Nanobody substitutions against ferrous iron transport protein A

The site on ferrous iron transport protein A from Bacillota posed a problem of mixed chemistry. Its strands and helices placed leucine, isoleucine, methionine and phenylalanine close to arginine, lysine and serine, so a binder had to meet an oily surface while accommodating charged and polar groups.

Target sequence: MRLCEGEVGKTYQVQSMKMAMQTERRLEALGLTPGGHIVVMNKKPRGAMIVKFRGSRFAIGRSMTEKIIVKEASAT

Starting nanobody: EVQLVESGGGLVQAGGFLRLSCELRGSISSTNSMAWFRQAPGKEREFVAGMDSDGDSFEFVKGRFTISRDNAKSTVYLQMSSLKPEDTAIYFCARTDDGFIFLQDGDYAYWGRGTQVTVSS

Computed backbone of the complex, before any changes:
Amino acid sequence: MRLCEGEVGKTYQVQSMKMAMQTERRLEALGLTPGGHIVVMNKKPRGAMIVKFRGSRFAIGRSMTEKIIVKEASAT
Amino acid sequence: EVQLVESGGGLVQAGGFLRLSCELRGSISSTNSMAWFRQAPGKEREFVAGMDSDGDSFEFVKGRFTISRDNAKSTVYLQMSSLKPEDTAIYFCARTDDGFIFLQDGDYAYWGRGTQVTVSS
Repeated sequence: MRLCEGEVGKTYQVQSMKMAMQTERRLEALGLTPGGHIVVMNKKPRGAMIVKFRGSRFAIGRSMTEKIIVKEASAT
Repeated sequence: EVQLVESGGGLVQAGGFLRLSCELRGSISSTNSMAWFRQAPGKEREFVAGMDSDGDSFEFVKGRFTISRDNAKSTVYLQMSSLKPEDTAIYFCARTDDGFIFLQDGDYAYWGRGTQVTVSS
């Protein structure tokens, strides 16, 4: 599923990112890599999100949230 | 050299309006990802609003503060409305090259010196 389809309060595991290499590098520099976990903290109507990753919160725009492929975290 | 120059602060009555400006000067011509933080006396610096490199904005002061930018002037604005005494703080402009909006001040490489906003009751 795409991250933009995620629910507030749920944890997702990153599967892949389907975007330009430069954008991927920026996300990877933040530690957002396949296998990493993201918590959706808030969601704007237009699909932009506030997420928590590795204890830090940041905001990402819809152009990125629609291109990050995730799955629900399997175990609690 | 990169400089962020804030302006537009001052003393205003509650319910009033202010527009803060942050001009980007130096070798970098784009505003990229810019944010406003504020620090009230005795408190930690907190995120107020930000705009990423794609133009998506996040405003934490619900319905009262709006961030915008003018790329031709290399300037980012914070439009403040319905001001309350609790908005009294030093407002800082910040920029990062990453193009993302970070909610922590430690993730920003460039900072202005701040502009004082005082809201009287």

All structures and binding outcomes here were computed, and none was measured.

In the starting model, the binder's CDR3 loop ran along a target strand, with Ile101 and Leu103 making main-chain hydrogen bonds to target Ala59 and Arg57. Binder Phe100 lay among hydrophobic helix and strand residues, while binder Phe58 in CDR2 and Phe60 in the framework met target Ile50. Each variant was compared with its parent, the best design at that point. Substitutions always refer to the binder.

1. The D98Y variant seemed, in the prediction, to bind less strongly than the parent. Asp98 in CDR3 had hydrogen-bonded through its backbone to target Arg26, whereas the tyrosine variant could not be placed reliably. Removing a negative charge beside an arginine may have been the cost. The starting design remained the parent.

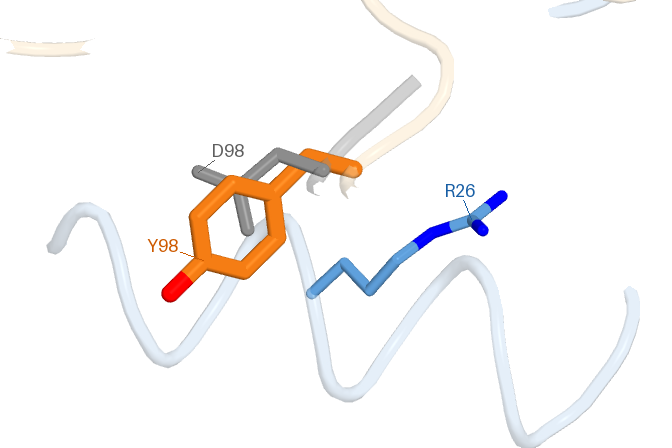
D98Y is shown beside target Arg26, with the old side chain gray, the new one orange and the target blue. Each close-up shows one of several predicted models, with close polar atoms joined by dashes; the text follows the consensus of the predictions, so the two can differ.

2. With S53G/F100Q engineered in, the binder was predicted to be a looser partner. Ser53 in CDR2 had only grazed target Arg26, but Phe100 had rested against target Arg26, Leu27, Leu30, Phe58, Ile60 and Met64. No dependable pose emerged. A polar amide probably suited that largely oily patch poorly, although the glycine's effect was not separated.

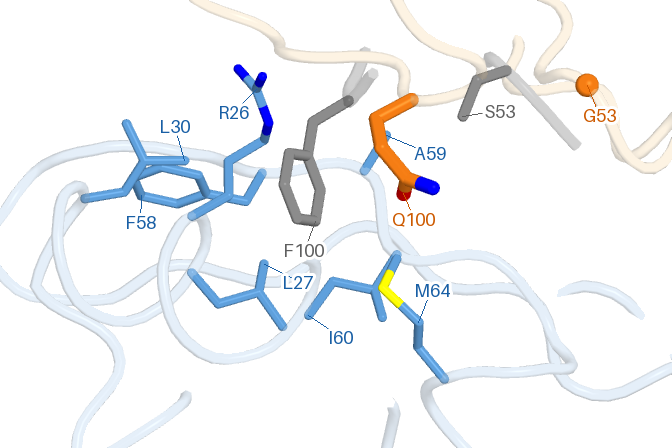
S53G/F100Q is shown with target Arg26, Leu27, Leu30, Phe58, Ile60 and Met64.

3. In silico, the F100L/F102Y variant's affinity declined relative to the parent. Phe102 in CDR3 had covered target Leu30 and Phe58, next to binder Phe100, and the variant's own contacts were too uncertain to read. Leucine may have filled the patch less fully, or the tyrosine hydroxyl may have been unwelcome against nonpolar neighbours.

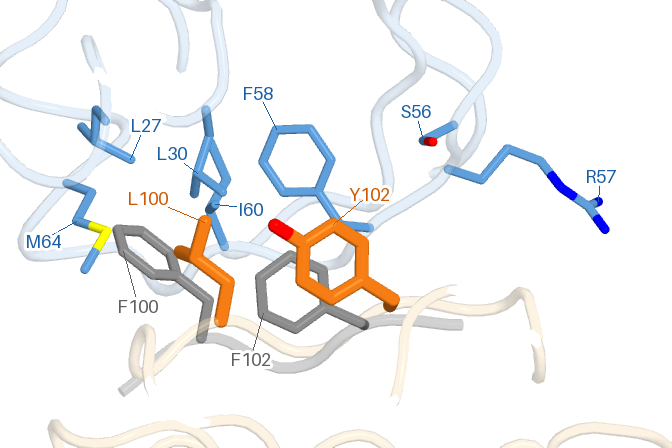
F100L/F102Y is shown with target Leu27, Leu30, Phe58, Ile60 and Met64.

4. It appeared that I101Y/Q104D left predicted affinity higher. Tyr101 kept isoleucine's backbone bond and packing with target Ala59. Further along CDR3, Gln104 had only brushed target Ser56 and Arg57, whereas Asp104 formed a salt bridge with that arginine. Binder Asp56, Phe58 and Leu103 gained contact with target Ala48, Asn42 and Phe58, respectively, while binder Phe100 lost target Phe58. The charge pair was a plausible contributor, but this variant could not apportion credit. Both substitutions were carried forward.

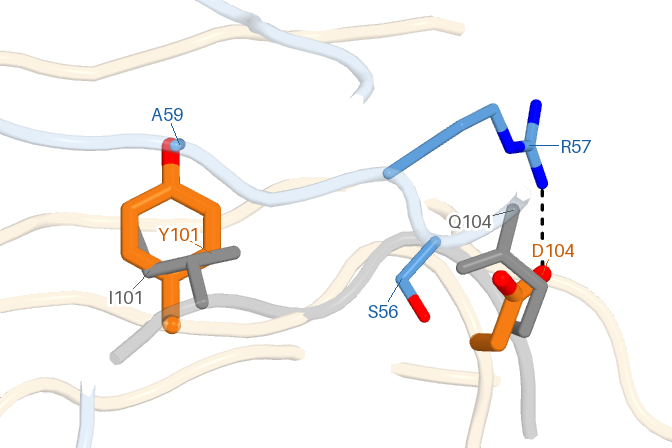
I101Y/Q104D is shown with target Ser56, Arg57 and Ala59.

5. The F58Y/Y101T/D107E variant was modelled as binding less strongly than the parent. Binder Phe58 had spanned target Asn42, Lys44, Ala48, Met49, Ile50 and Ala59, but tyrosine retained only Ala59. Thr101 kept the backbone bond without the packing, and Glu107 in CDR3 traded glancing contacts for a hydrogen bond to target Ser56. The pose shifted, gaining polar contacts with target Arg26 and losing those with Lys44 and Ser63. The new bonds apparently did not repay the lost packing.

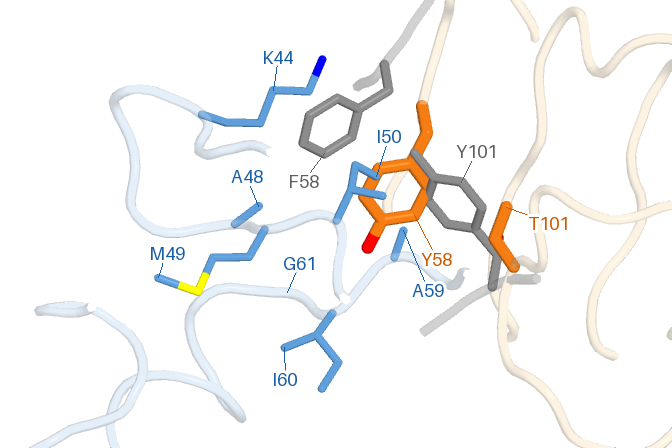
F58Y/Y101T is shown with target Lys44, Ala48, Met49, Ile50 and Ala59.

6. Once N32G/S57Y/F102P was built in, the target had a tighter predicted partner. Position 32 in CDR1 made no lasting contact before or after, and Tyr57 in CDR2 preserved serine's backbone bond to target Lys44. Pro102 kept target Phe58 but gave up Leu30, while binder Phe100 regained target Phe58 and binder Leu103 reached target Ala59. Proline may have stiffened CDR3 in a useful shape, though its effect was not isolated. All three substitutions entered the parent.

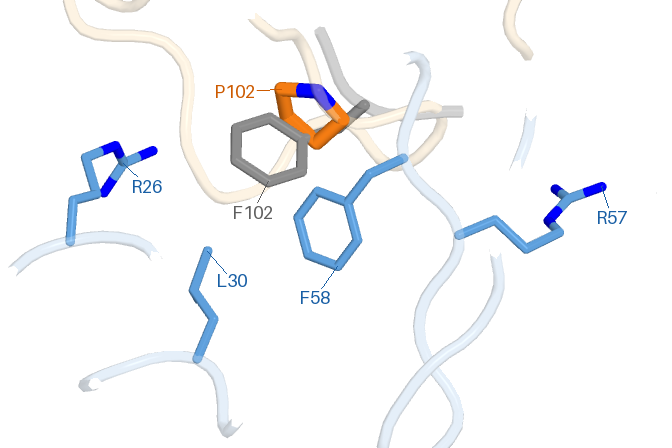
F102P is shown with target Arg26, Leu30, Arg57 and Phe58.

7. The computed affinity of F58V/Y101F/L103Y fell far below the parent's. Leu103 had lain against target Ile50, Arg57, Phe58 and Ala59, and binder Phe58 and Tyr101 had also met the strands. No trustworthy pose was found. Shrinking position 58, removing the hydroxyl at 101 or enlarging 103 could each have spoiled the fit.

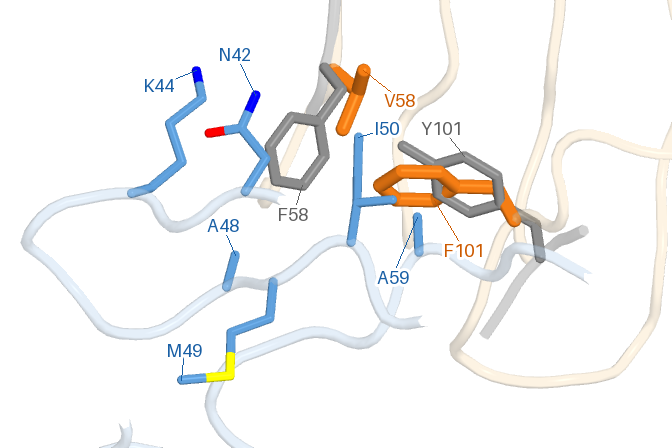
F58V/Y101F is laid onto the parent's pose, with target Asn42, Lys44, Ala48, Met49, Ile50 and Ala59.

8. D54E/Y101R/L103Q seemed to leave predicted affinity much lower. Asp54 in CDR2 had hydrogen-bonded to target Ser63, while Tyr101 and Leu103 had lined the strand. The variant had no reliable placement. Possible causes included the longer acid, an added positive charge near target arginines, and a polar glutamine facing target Ile50 and Phe58.

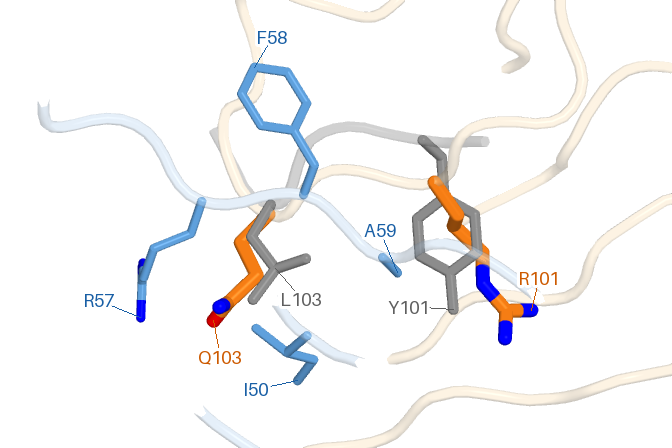
Y101R/L103Q is laid onto the parent's pose, with target Ile50, Arg57, Phe58 and Ala59.

9. The D56G variant was predicted to bind far less strongly than the parent. Asp56 in CDR2 had sat against target Ala48 and Gly61 and hydrogen-bonded to the backbone of target Arg62. The model gave the variant no settled position. In this parent, losing the side chain or loosening the loop may have unsettled the interface.

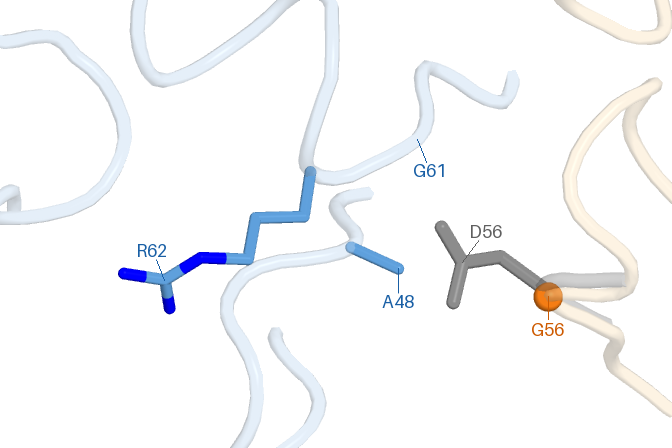
D56G is laid onto the parent's pose, with target Ala48, Gly61 and Arg62.

10. With T96V/G99N introduced, the binder was an essentially unchanged partner in the prediction. Neither threonine nor valine at CDR3 position 96 held a steady target contact. Gly99 had skimmed target Met64, and Asn99 skimmed Ser63 as well, while binder Phe100 lost its packing against target Arg26. The substitutions could have been individually neutral or could have offset each other. The parent was retained.

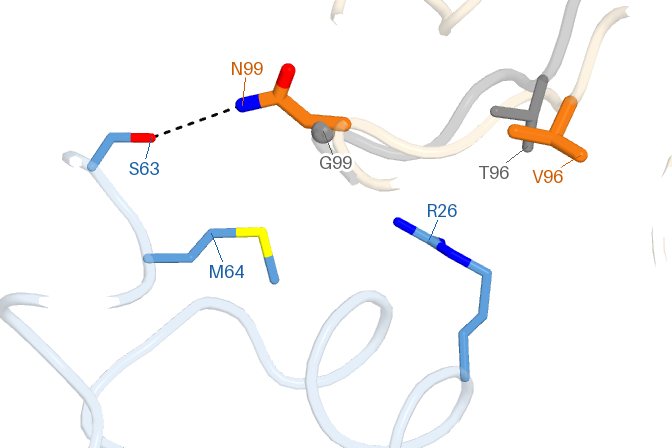
T96V/G99N is shown with target Arg26, Ser63 and Met64.

11. In silico, the L103K/D107R variant's affinity dropped steeply relative to the parent. Leu103 had occupied the largely nonpolar surface beside target Arg57, and Asp107 had lightly touched target Arg26, Leu30 and Phe58. No credible pose remained. Both substitutions made the loop more positive near arginines, so repulsion was a reasonable suspect, along with the loss of leucine's packing.

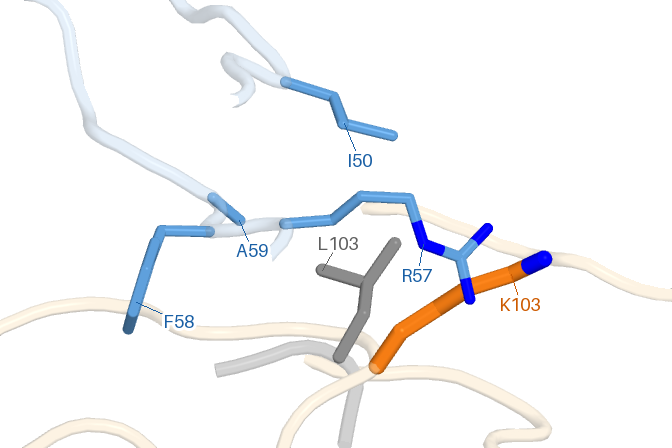
L103K is laid onto the parent's pose, with target Ile50, Arg57, Phe58 and Ala59.

12. It appeared that D52E left computed affinity far lower. Asp52 in CDR2 had made only marginal contact with target Gly61, and the glutamate variant could not be positioned with confidence. The contacts did not explain so large an effect. Since the charge was preserved, the extra length may have crowded the interface or disturbed the loop.

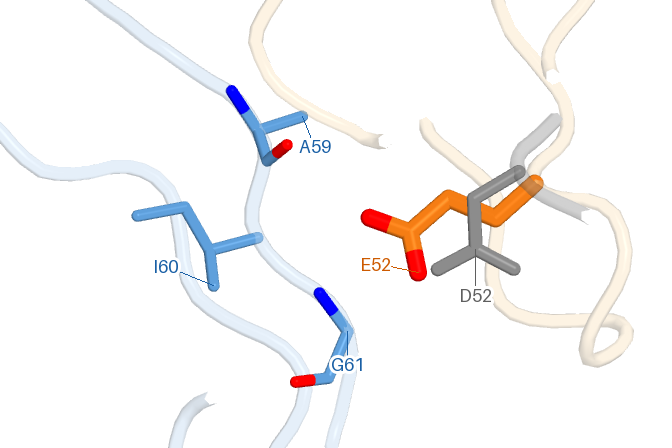
D52E is laid onto the parent's pose, with target Ala59, Ile60 and Gly61.

13. The G99N variant seemed, by prediction, to bind more strongly than the parent. Asn99 again added only a faint touch of target Ser63 to glycine's touch of Met64, so the contacts offered little explanation. Replacing glycine may have restrained CDR3. Comparison with variant 10 suggested that T96V had cancelled the benefit there. G99N was carried forward.

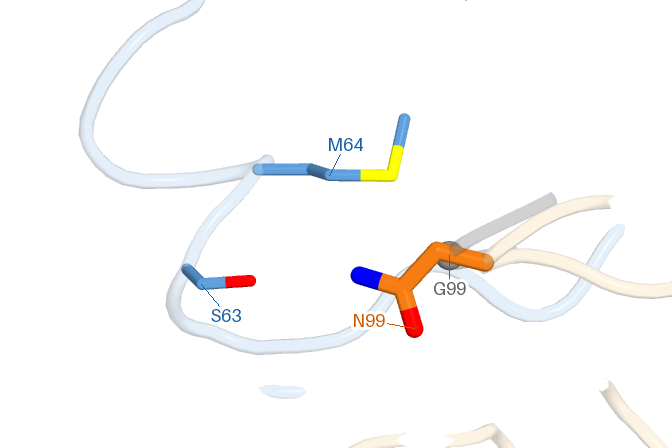
G99N is shown with target Ser63 and Met64.

14. Engineering in N99D/Y101I/L103I gave the target a much looser predicted partner. Asp99 pressed against target Arg26 and Met64 and formed a salt bridge with the arginine. The isoleucines kept the backbone pairing, but Ile103 lacked leucine's contacts with target Ile50 and Ala59. Binder Phe100 gained target Leu32 and Phe53, while binder Asp54 and Asp56 lost their bonds to target Ser63 and Arg62. Gains around CDR3 apparently failed to offset losses at the strands and CDR2.

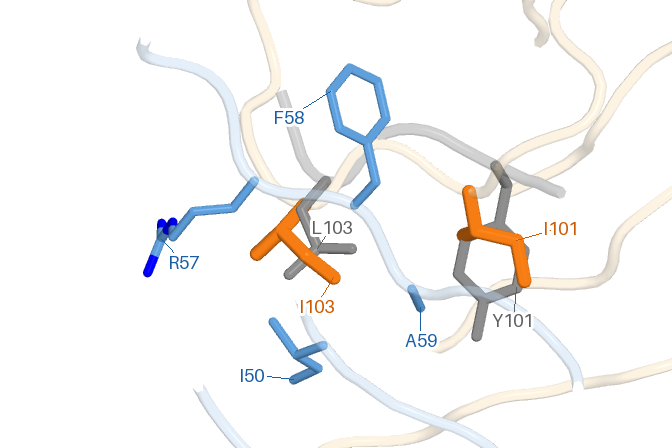
Y101I/L103I is shown with target Ile50, Arg57, Phe58 and Ala59.

15. The modelled affinity of Y101I alone declined sharply relative to the parent. Isoleucine retained the backbone bond and packing with target Ala59, yet binder Asp56, Phe58 and Leu103 lost contact with target Ala48, Asn42 and Ala59, respectively. The Ala48 and Asn42 contacts had arrived with Tyr101 in variant 4, which suggested that tyrosine helped seat the surrounding loops.

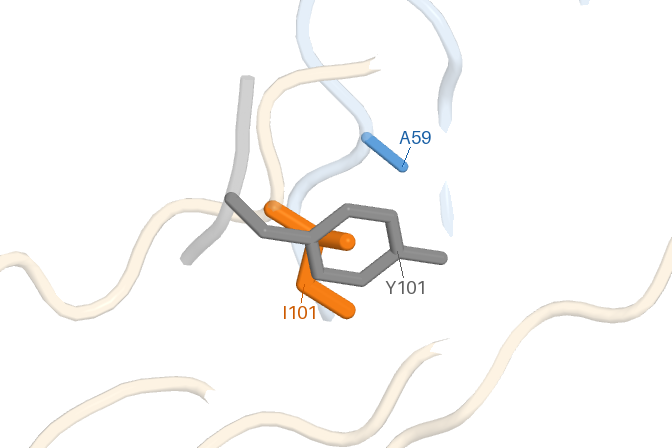
Y101I is shown with target Ala59.

16. D56G, made in the parent carrying Asn99, seemed to leave predicted affinity about where it was. Gly56 kept only a trace of contact with target Ala48, and binder Phe100 lost target Phe58. However, binder Asp52 settled against target Gly61, and binder Asp54 bonded to the backbones of target Arg62 and Ser63, plausibly standing in for Asp56. The contrast with variant 9 suggested that the cost depended on position 99, or reflected uncertainty in the modelling. The substitution was not kept.

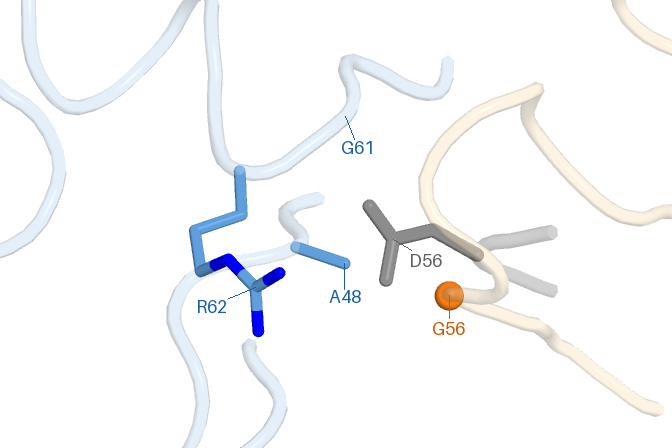
D56G is shown with target Ala48, Gly61 and Arg62.

17. The T31I variant was predicted to bind about as strongly as the parent. Neither side chain at this CDR1 position made persistent contact with the target, so the added hydrophobic surface presumably had nothing to cover. Thr31 stayed.

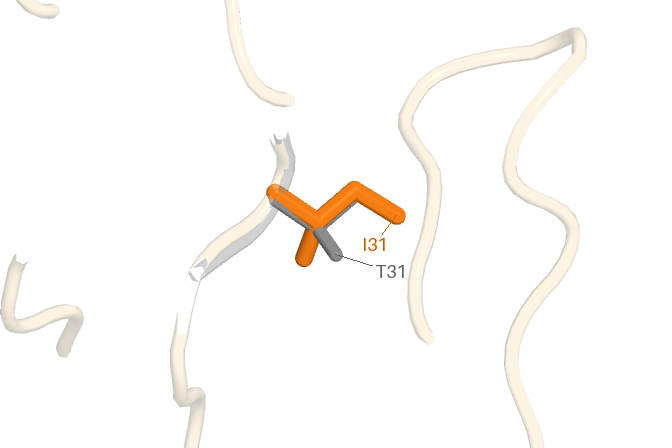
T31I is shown with no target residue near enough to be drawn.

The best design overall was variant 13, which carried N32G/S57Y/G99N/I101Y/F102P/Q104D. It was predicted to bind far better than the starting nanobody, although its modelled interface was only moderately confident.

Final sequence: EVQLVESGGGLVQAGGFLRLSCELRGSISSTGSMAWFRQAPGKEREFVAGMDSDGDYFEFVKGRFTISRDNAKSTVYLQMSSLKPEDTAIYFCARTDDNFYPLDDGDYAYWGRGTQVTVSS

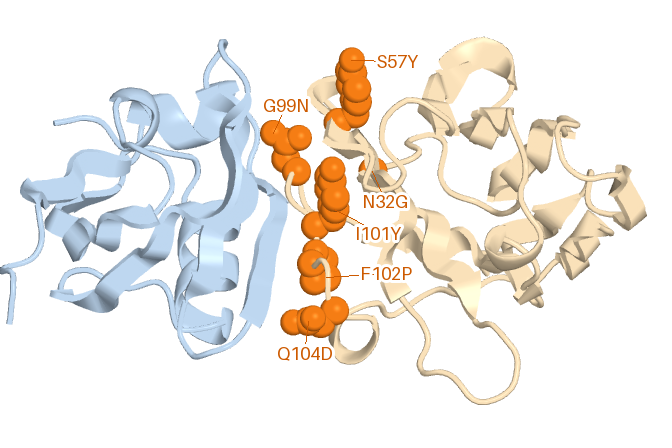
The final complex is shown with the target pale blue, the binder pale orange and side chains that differ from the start as orange spheres.

The predictions favored a hydrophobic core built around backbone pairing of binder positions 101 and 103 with target Ala59 and Arg57. Binder Phe58 covered the strands around target Ile50, assisted by binder Phe60 and Leu103, while binder Phe100 met target Leu27, Leu30, Phe58, Ile60 and Met64. Every variant that replaced binder Phe58, Phe100 or Leu103 fared worse, though always alongside other substitutions. Single substitutions supported tyrosine over isoleucine at 101 and asparagine over glycine at 99. Gly32, Tyr57 and Pro102 were supported only as a group.

Around that core, the favored binder carried short acidic side chains: Asp98 and Asp104 paired with target Arg26 and Arg57, and Asp54 and Asp56 bonded to target Ser63 and the Arg62 backbone. The predictions argued against lengthening binder Asp52 or putting tyrosine at 98, and removing Asp56 was tolerated in only one parent. Combined substitutions also cautioned against polar residues at 100 or 103 and added positive charge in CDR3.